The target was an FeS-binding protein from Phycisphaerae: MAAIKKRVWLTFGSKAMVETPALWRMSREYPEVMFDIRQASVTAEIGIMAVLFEGPQEDVAAALNMLQQLGVTVEPIEKSVVEG

The starting binder was an antibody Fv: VH: EVQLVQSGAEVKKPGESLKISCKGSGYDFTKDFIGWVRQMPGKGLEWMGIILPKYNFIRYSPSFQGQVTISADKSITTAYLQWSSLKASDTAMYYCARTPFSQPHGPLHWGQGTLVTVSS VL: DIVMTQTPLSSPVTLGQPASISCRSSQSVLPDDGFIALYWLQQRPGQPPRLLIYEISNRASGVPDRFSGSGAGTDFTLKISRVEAEDVGVYYCMQLNILNWTFGGGTKVEIK

Here is the predicted structure of the unmutated complex.
Amino acid sequence: MAAIKKRVWLTFGSKAMVETPALWRMSREYPEVMFDIRQASVTAEIGIMAVLFEGPQEDVAAALNMLQQLGVTVEPIEKSVVEG
Amino acid sequence: EVQLVQSGAEVKKPGESLKISCKGSGYDFTKDFIGWVRQMPGKGLEWMGIILPKYNFIRYSPSFQGQVTISADKSITTAYLQWSSLKASDTAMYYCARTPFSQPHGPLHWGQGTLVTVSS
Amino acid sequence: DIVMTQTPLSSPVTLGQPASISCRSSQSVLPDDGFIALYWLQQRPGQPPRLLIYEISNRASGVPDRFSGSGAGTDFTLKISRVEAEDVGVYYCMQLNILNWTFGGGTKVEIK
Repeated sequence: MAAIKKRVWLTFGSKAMVETPALWRMSREYPEVMFDIRQASVTAEIGIMAVLFEGPQEDVAAALNMLQQLGVTVEPIEKSVVEG
Repeated sequence: EVQLVQSGAEVKKPGESLKISCKGSGYDFTKDFIGWVRQMPGKGLEWMGIILPKYNFIRYSPSFQGQVTISADKSITTAYLQWSSLKASDTAMYYCARTPFSQPHGPLHWGQGTLVTVSS
Repeated sequence: DIVMTQTPLSSPVTLGQPASISCRSSQSVLPDDGFIALYWLQQRPGQPPRLLIYEISNRASGVPDRFSGSGAGTDFTLKISRVEAEDVGVYYCMQLNILNWTFGGGTKVEIK
């Protein structure tokens, strides 16, 4: 299957979420999914990251869904779209 | 239409406090970054910090950490920049700018600016 | 820290002639990355800054086609193919590192 690239914001919106190893758990379940943290700001109370995901389309979708189920807010980053 | 409307010009003395505002309209205020930028008379642009109101996420430029307070009131779609004790060196134009959270367009919308004059 | 260096500091230009402004970043900007992008701002006299170019080369809405951006890596250029009187002002390059904003020092364009 062809690999896709998907750019997302991941938000760890509480101290509990910052302390949860969600990316590590996801990486164990979906080893075919590469993720590359491009930018991050993580404090004890909140984490916000821009992350590139790459892998088979179904695996990327499942990995992102797993992060959501663990309590991570996942929001897509769209290129070249101008908001009114 | 997206708009950022800033509070009016201020004339202050050293040691006084000040809170200036930036009201956003025409978009979901809580979901995008608002950045604050200083421009000293005759000088270039200096980034002061950003806020993402949805999460009350605030990040300051190292040069301004501890010098100002950035905040927002989501109920009136307004961001604030605040000094507890003004100095003459705070005399400048202050801009707010919106950077969309989900698109890499940069500071797409700017307020009209708030001139702050601090003199004895 | 990211440093953005603009040259020239001042660009006096004859009306109708081209102008070229350079910006060098201390940190590489990857094309089509979408996470680290380079922008150009225009500030006309007495006005707030205005987004001119986003993502290195895309004109913002309402920006005339005489403005073009180019570059890769650490070196970027804003060109004005034919300078008009309304183009007088200061031009800033900017790198948005998602959570950090860095401005170049500015280039003043003026009619000689």

The site combined a face of strands, bearing Arg7, Trp9, Arg38, Gln39 and Glu75, with the loop from Ile77 to Glu83. Antibody residues are marked HC (heavy chain) or LC (light chain), and unmarked residues are the target's. Numbering is sequential along each chain, not by an antibody scheme. All structures and binding effects here were computed rather than measured, so they may be mistaken.

LC Ile98Val shortened a CDR-L3 side chain that rested on Trp9. The mutant ranked level with the start, which remained the running best. Valine still reached Trp9 and also met Gln39, so the extra methyl seemed dispensable.

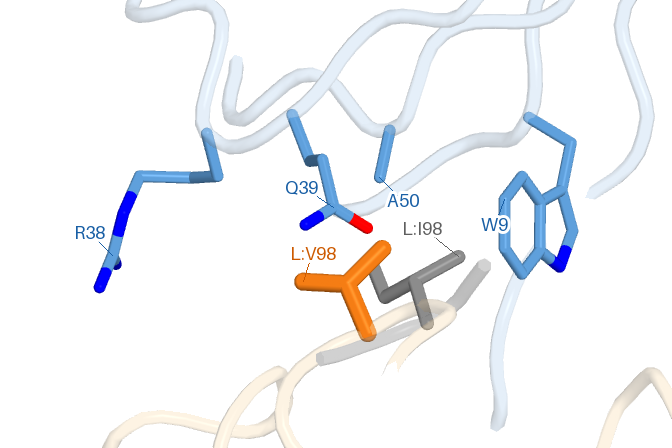
LC Ile98Val, with the old side chain in gray, the new one in orange, and target Trp9, Arg38, Gln39 and Ala50 in blue. Here and below, any dashes link polar atoms that lie close in one sampled model; a bond that most other predictions lack is treated as absent in the text.

LC Leu30Asp put a charge at a CDR-L1 position with no lasting target contact. The ranking hardly moved, and leucine stayed. Aspartate found no steady partner either, which probably explained the indifference.

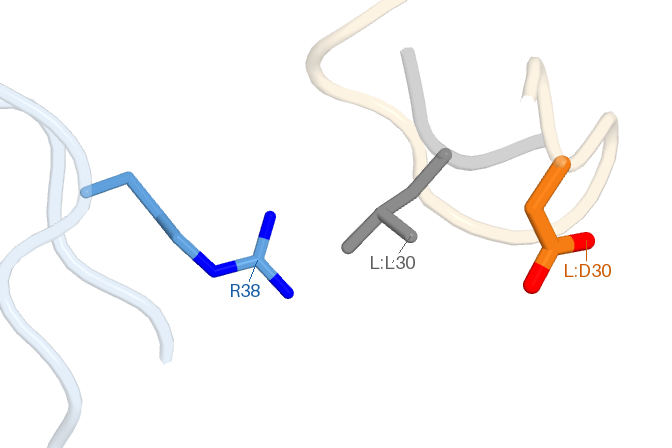
LC Leu30Asp with target Arg38.

HC Pro100Asn + Ser102Gln + Gln103Asn reworked CDR-H3. The proline had no steady contact, the serine made a backbone-to-backbone hydrogen bond with Glu78, and the glutamine lay against Val81. This mutant ranked higher and became the running best. HC Gln102 kept the Glu78 bond and added one to the Pro76 backbone, while HC Asn103 only grazed Glu78 and HC Asn100 stayed off the target. The extra bond may have secured the loop, but no single mutation could be credited.

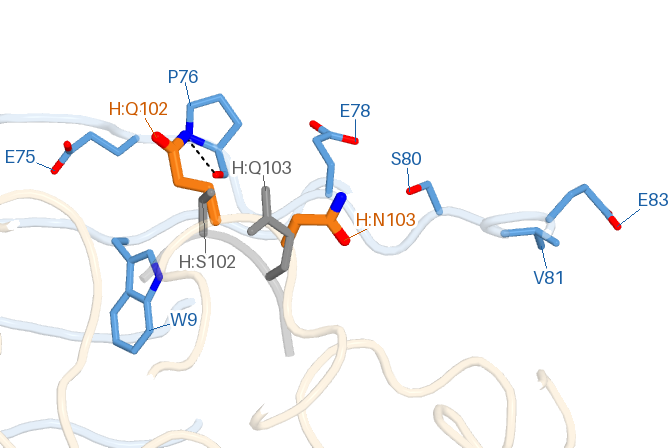
HC Ser102Gln + Gln103Asn with target residues including Pro76, Glu78 and Val81.

LC Ile98Val was tried on this new background, where isoleucine touched Trp9, Arg38, Gln39 and Ala50. It ranked about the same and was not kept. Valine held all but Arg38, suggesting that this contact added little.

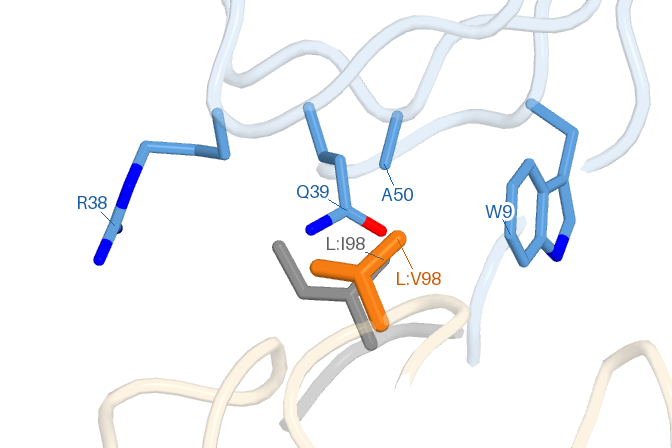
LC Ile98Val among target Trp9, Arg38, Gln39 and Ala50.

HC Tyr55Phe + LC Pro31Gly + LC Asp32Ser altered CDR-H2 and CDR-L1. The tyrosine sat against Thr11 and Ile46 and hydrogen-bonded to Glu75. Both LC residues brushed Lys79, and the aspartate also brushed Arg7. The combination ranked lower. Phenylalanine kept the packing and added Thr73 but had no hydroxyl for Glu75. The new LC residues only skimmed Arg38, and LC Phe35 lost Arg38, Ala50 and Leu52. The missing bond, a looser CDR-L1 or both could have been responsible.

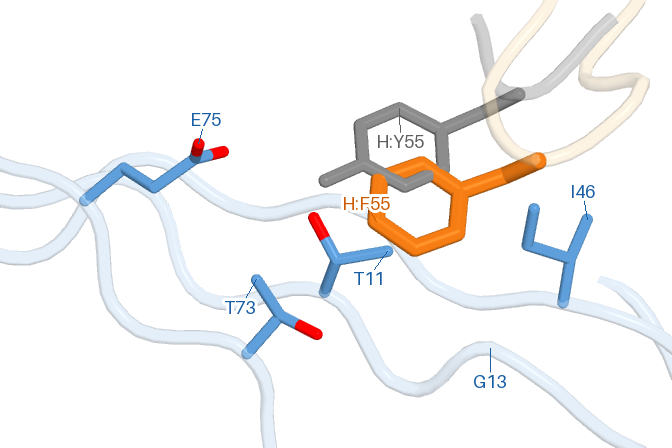
HC Tyr55Phe with target Thr11, Ile46, Thr73 and Glu75.

LC Leu99Ser replaced a CDR-L3 leucine that touched Trp9 and Gln39 and made a backbone hydrogen bond to the latter. With the ranking essentially unchanged, leucine stayed. Serine made no steady contact, but new hydrogen bonds from HC Arg59 to Ser41 and from the LC Ile98 backbone to Gln39 may have compensated.

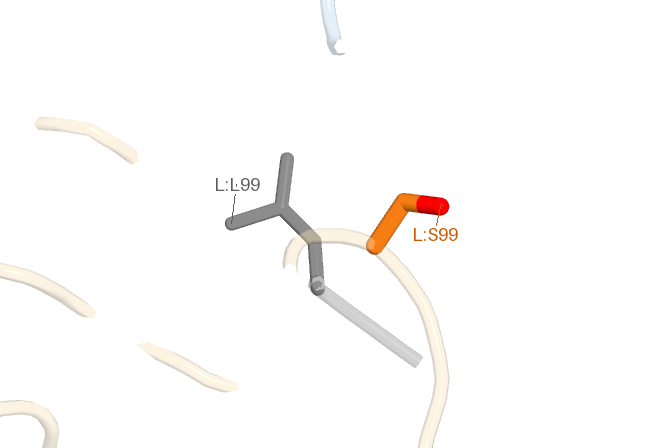
LC Leu99Ser, with the old binder overlaid on the new pose.

LC Tyr54Phe took the hydroxyl off a framework residue lying against Val82. The result was roughly a tie, leaving the running best in place. Phenylalanine had no lasting contact, so the touch on Val82 was probably worth little.

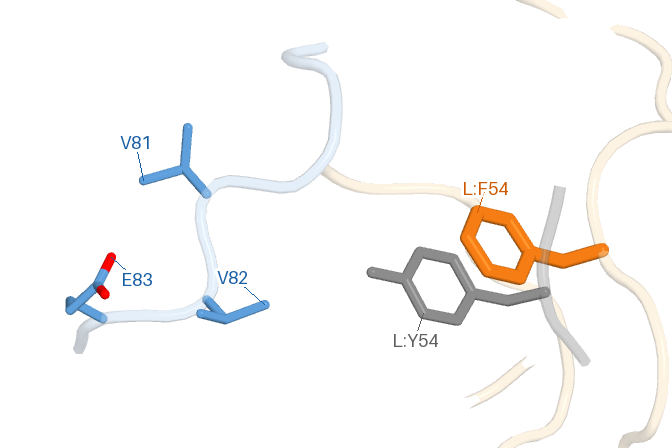
LC Tyr54Phe with target Val81, Val82 and Glu83.

HC Phe101Pro removed a CDR-H3 ring that contacted Trp9, Ile48 and Glu75, at a position whose backbone hydrogen-bonded to Trp9. It ranked lower. Only the packing against Trp9 survived. Proline has less surface, lacks an amide hydrogen and restricts the backbone, any of which could have hurt.

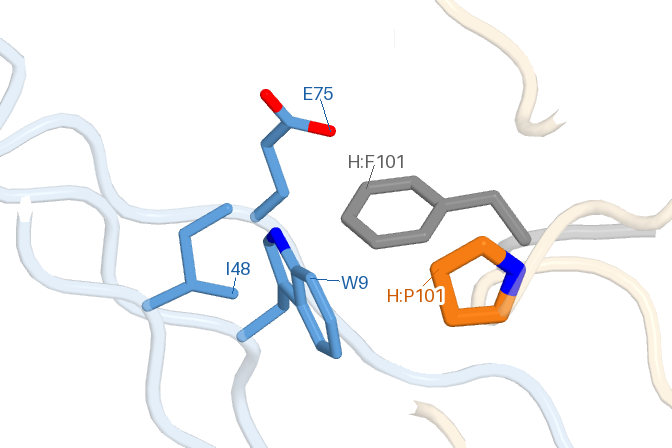
HC Phe101Pro with target Trp9, Ile48 and Glu75.

HC Phe101Trp offered a larger ring to the same partners, Trp9, Ile48 and Glu75. This also ranked below the running best. Tryptophan kept both the bond and the packing with Trp9, yet lost Ile48 and Glu75 as proline had. The spot seemed to suit phenylalanine's particular shape.

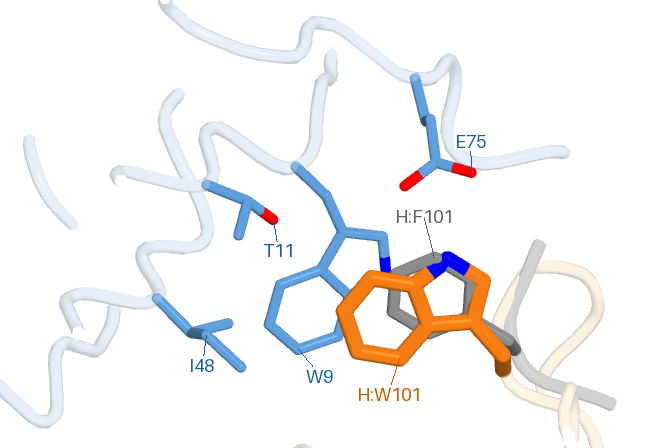
HC Phe101Trp with target Trp9, Thr11, Ile48 and Glu75.

HC Gly106Met added a side chain where CDR-H3 had no steady contact. The mutant ranked far higher and took over as the running best. Methionine lay along Val81, Val82 and Glu83, while LC Tyr54 let go of Val82. HC Gln102, HC Asn103 and HC Pro104 gained packing against Glu75, Glu78 and Ile77, respectively. The flexible, nonpolar side chain probably covered the valines and helped seat the rest of CDR-H3.

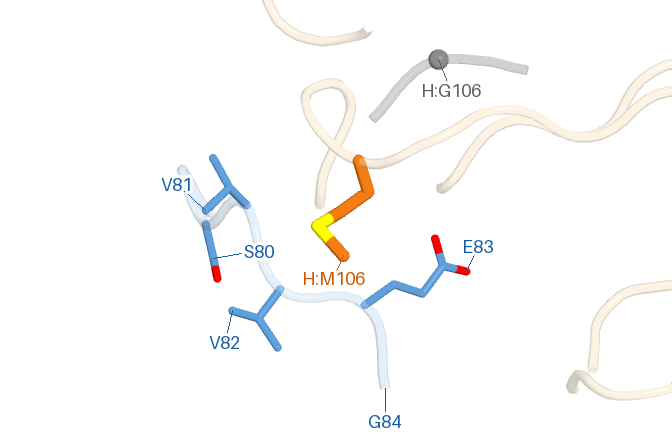
HC Gly106Met with target Ser80 through Gly84, the old binder overlaid on the new pose.

HC Phe33Glu + LC Gly34His + LC Asn58Tyr changed a CDR-H1 ring resting on Trp9, a CDR-L1 glycine grazing Arg7 and Ile77, and a CDR-L2 asparagine with no steady contact. Together they ranked far lower. Histidine reached Arg7 and Lys79 and tyrosine reached Val81, but glutamate left Trp9, and HC Gln102 lost its Pro76 bond. Trading an aromatic partner of Trp9 for a charge was a plausible cause, though it was not tested alone.

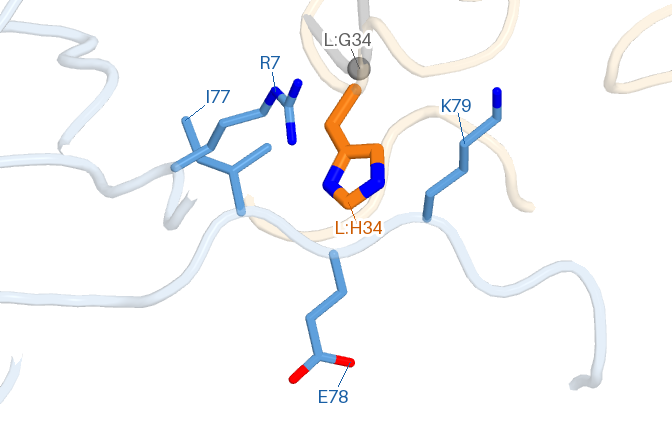
LC Gly34His with target Arg7, Ile77, Glu78 and Lys79.

LC Tyr54Phe came up again, with the tyrosine now lacking any steady contact. It made no real difference and was not carried forward. Phenylalanine picked up Val81, apparently too peripheral a contact to matter.

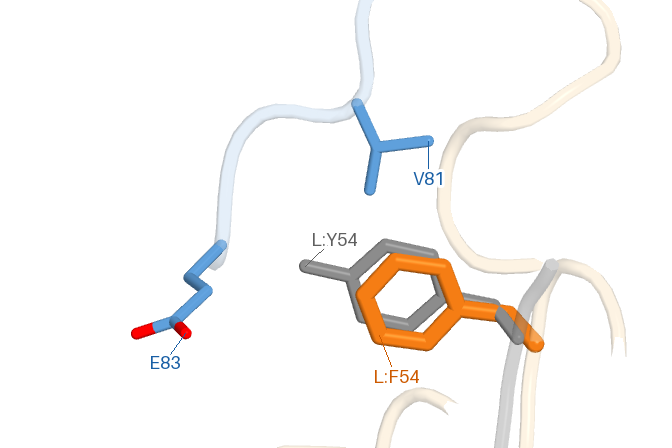
LC Tyr54Phe with target Val81 and Glu83.

LC Asp32Gly stripped the side chain from a CDR-L1 residue whose backbone hydrogen-bonded to Arg7. A lower ranking followed. Glycine held no steady contact, perhaps because its flexibility let the backbone drift out of bonding position.

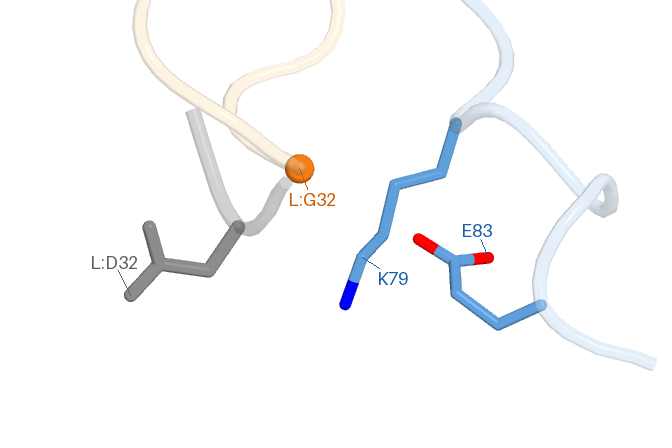
LC Asp32Gly with target Lys79 and Glu83.

LC Asn100Asp turned an amide into an acid where CDR-L3 only brushed Gln39. It ranked higher, giving a new running best. Aspartate hydrogen-bonded to Gln39, and LC Glu55 gained a salt bridge with Lys79. A carboxylate is a strong hydrogen-bond acceptor, which likely suited that glutamine.

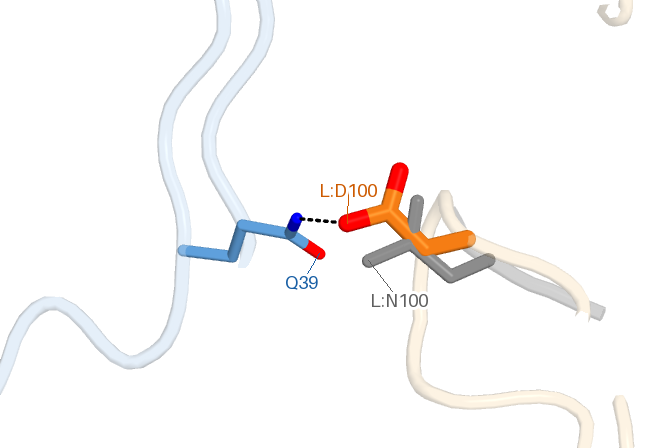
LC Asn100Asp with target Gln39.

HC Tyr55Gln replaced the ring that covered Thr11 and Ile46 and bonded to Glu75. The mutant ranked lower. Glutamine kept Thr11 and the Glu75 bond but missed Ile46, and the LC Glu55 salt bridge disappeared. Taken with the earlier phenylalanine mutant, this hinted that both ring and hydroxyl were useful.

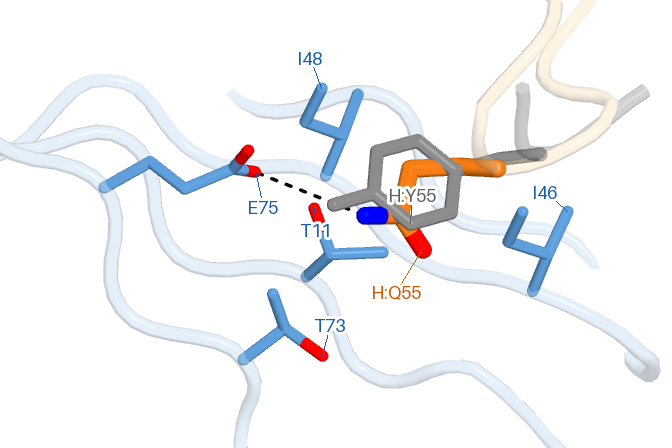
HC Tyr55Gln with target Thr11, Ile46, Ile48, Thr73 and Glu75.

HC Leu52Val trimmed a CDR-H2 residue that had only a glancing contact with Ile48. It ranked far lower. Valine made no steady contact, HC Tyr55 lost Ile46, HC Phe101 lost Glu75, and HC Gln102 lost its Pro76 bond. Leucine had probably propped up these neighbors in a way that the shorter, beta-branched valine could not.

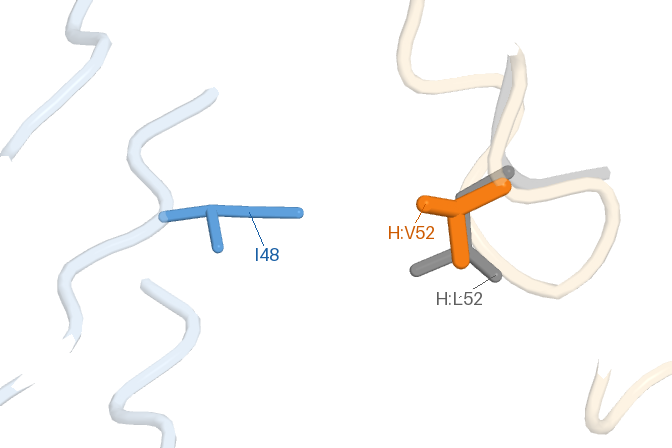
HC Leu52Val with target Ile48.

LC Asp100Thr exchanged the acid bonded to Gln39 for a neutral, branched residue. The design fell far below the running best. Threonine still bonded to Gln39, while LC Glu55 traded its Lys79 salt bridge for a hydrogen bond to Ser80. A preference for negative charge would fit all three residues seen here, but the contacts did not explain so large a drop.

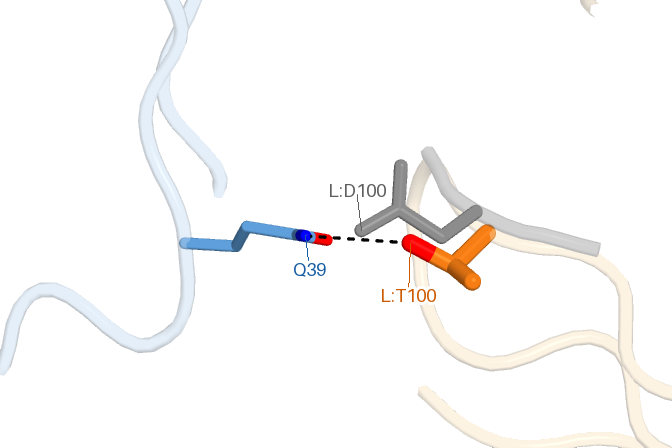
LC Asp100Thr with target Gln39.

HC Phe33Arg + HC Arg59Ser + LC Gly34Ala replaced the ring on Trp9, an arginine skimming Gln39, Ala40 and Ser41, and the glycine near Arg7 and Ile77. This set ranked far lower. None of the new residues held a contact, HC Tyr55 and HC Phe101 lost Glu75, and HC Gln102 lost Pro76. Both mutants that put a charge at HC 33 also replaced LC Gly34, so either position, or both, could have mattered.

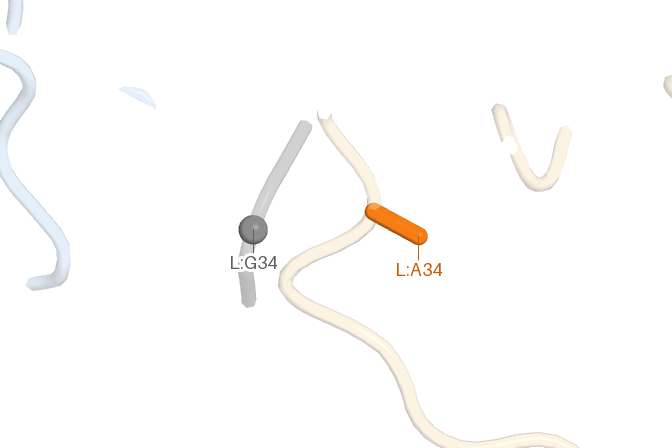
LC Gly34Ala, with the old binder overlaid on the new pose.

The overall best carried HC Pro100Asn + Ser102Gln + Gln103Asn + Gly106Met together with LC Asn100Asp. It ranked far higher than the start, and its interface was predicted with confidence.

Its sequence was: VH: EVQLVQSGAEVKKPGESLKISCKGSGYDFTKDFIGWVRQMPGKGLEWMGIILPKYNFIRYSPSFQGQVTISADKSITTAYLQWSSLKASDTAMYYCARTNFQNPHMPLHWGQGTLVTVSS VL: DIVMTQTPLSSPVTLGQPASISCRSSQSVLPDDGFIALYWLQQRPGQPPRLLIYEISNRASGVPDRFSGSGAGTDFTLKISRVEAEDVGVYYCMQLNILDWTFGGGTKVEIK

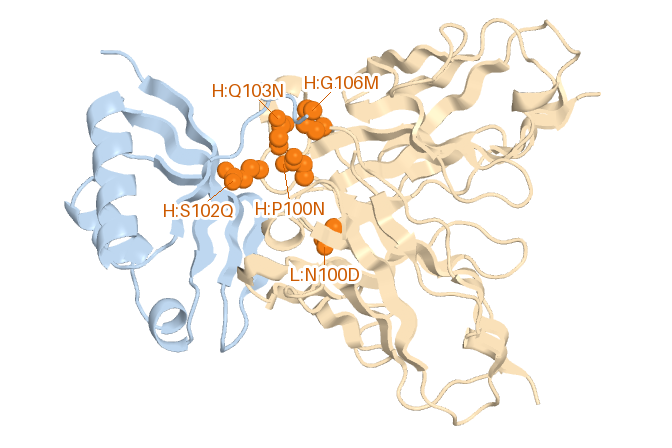
The final complex, with the target in pale blue, the binder in pale orange and the side chains that differ from the start as orange spheres.

Against this target, the predictions favored nonpolar cover over the strands. HC Phe33 and HC Phe101 met Trp9, while HC Tyr55 supplied a ring for Ile46 and a hydroxyl for Glu75, with HC Leu52 apparently in support. HC Phe57 and LC Phe35 extended that cover, and HC Lys54 and LC Asp33 formed salt bridges with Glu75 and Arg38, although these four were never varied. The gains in predicted binding came from a long nonpolar side chain at HC 106 beside Val82, an acid at LC 100 beside Gln39, and a reworked CDR-H3 that bonded to the backbone of Pro76 and Glu78.

The predictions tolerated the mutations tried at LC 30, 54, 98 and 99. They argued against shortening HC Leu52, removing the ring at HC 55, and putting proline or tryptophan at HC 101, glycine at LC 32 or threonine at LC 100. They also disfavored a charge at HC 33 combined with a side chain at LC 34.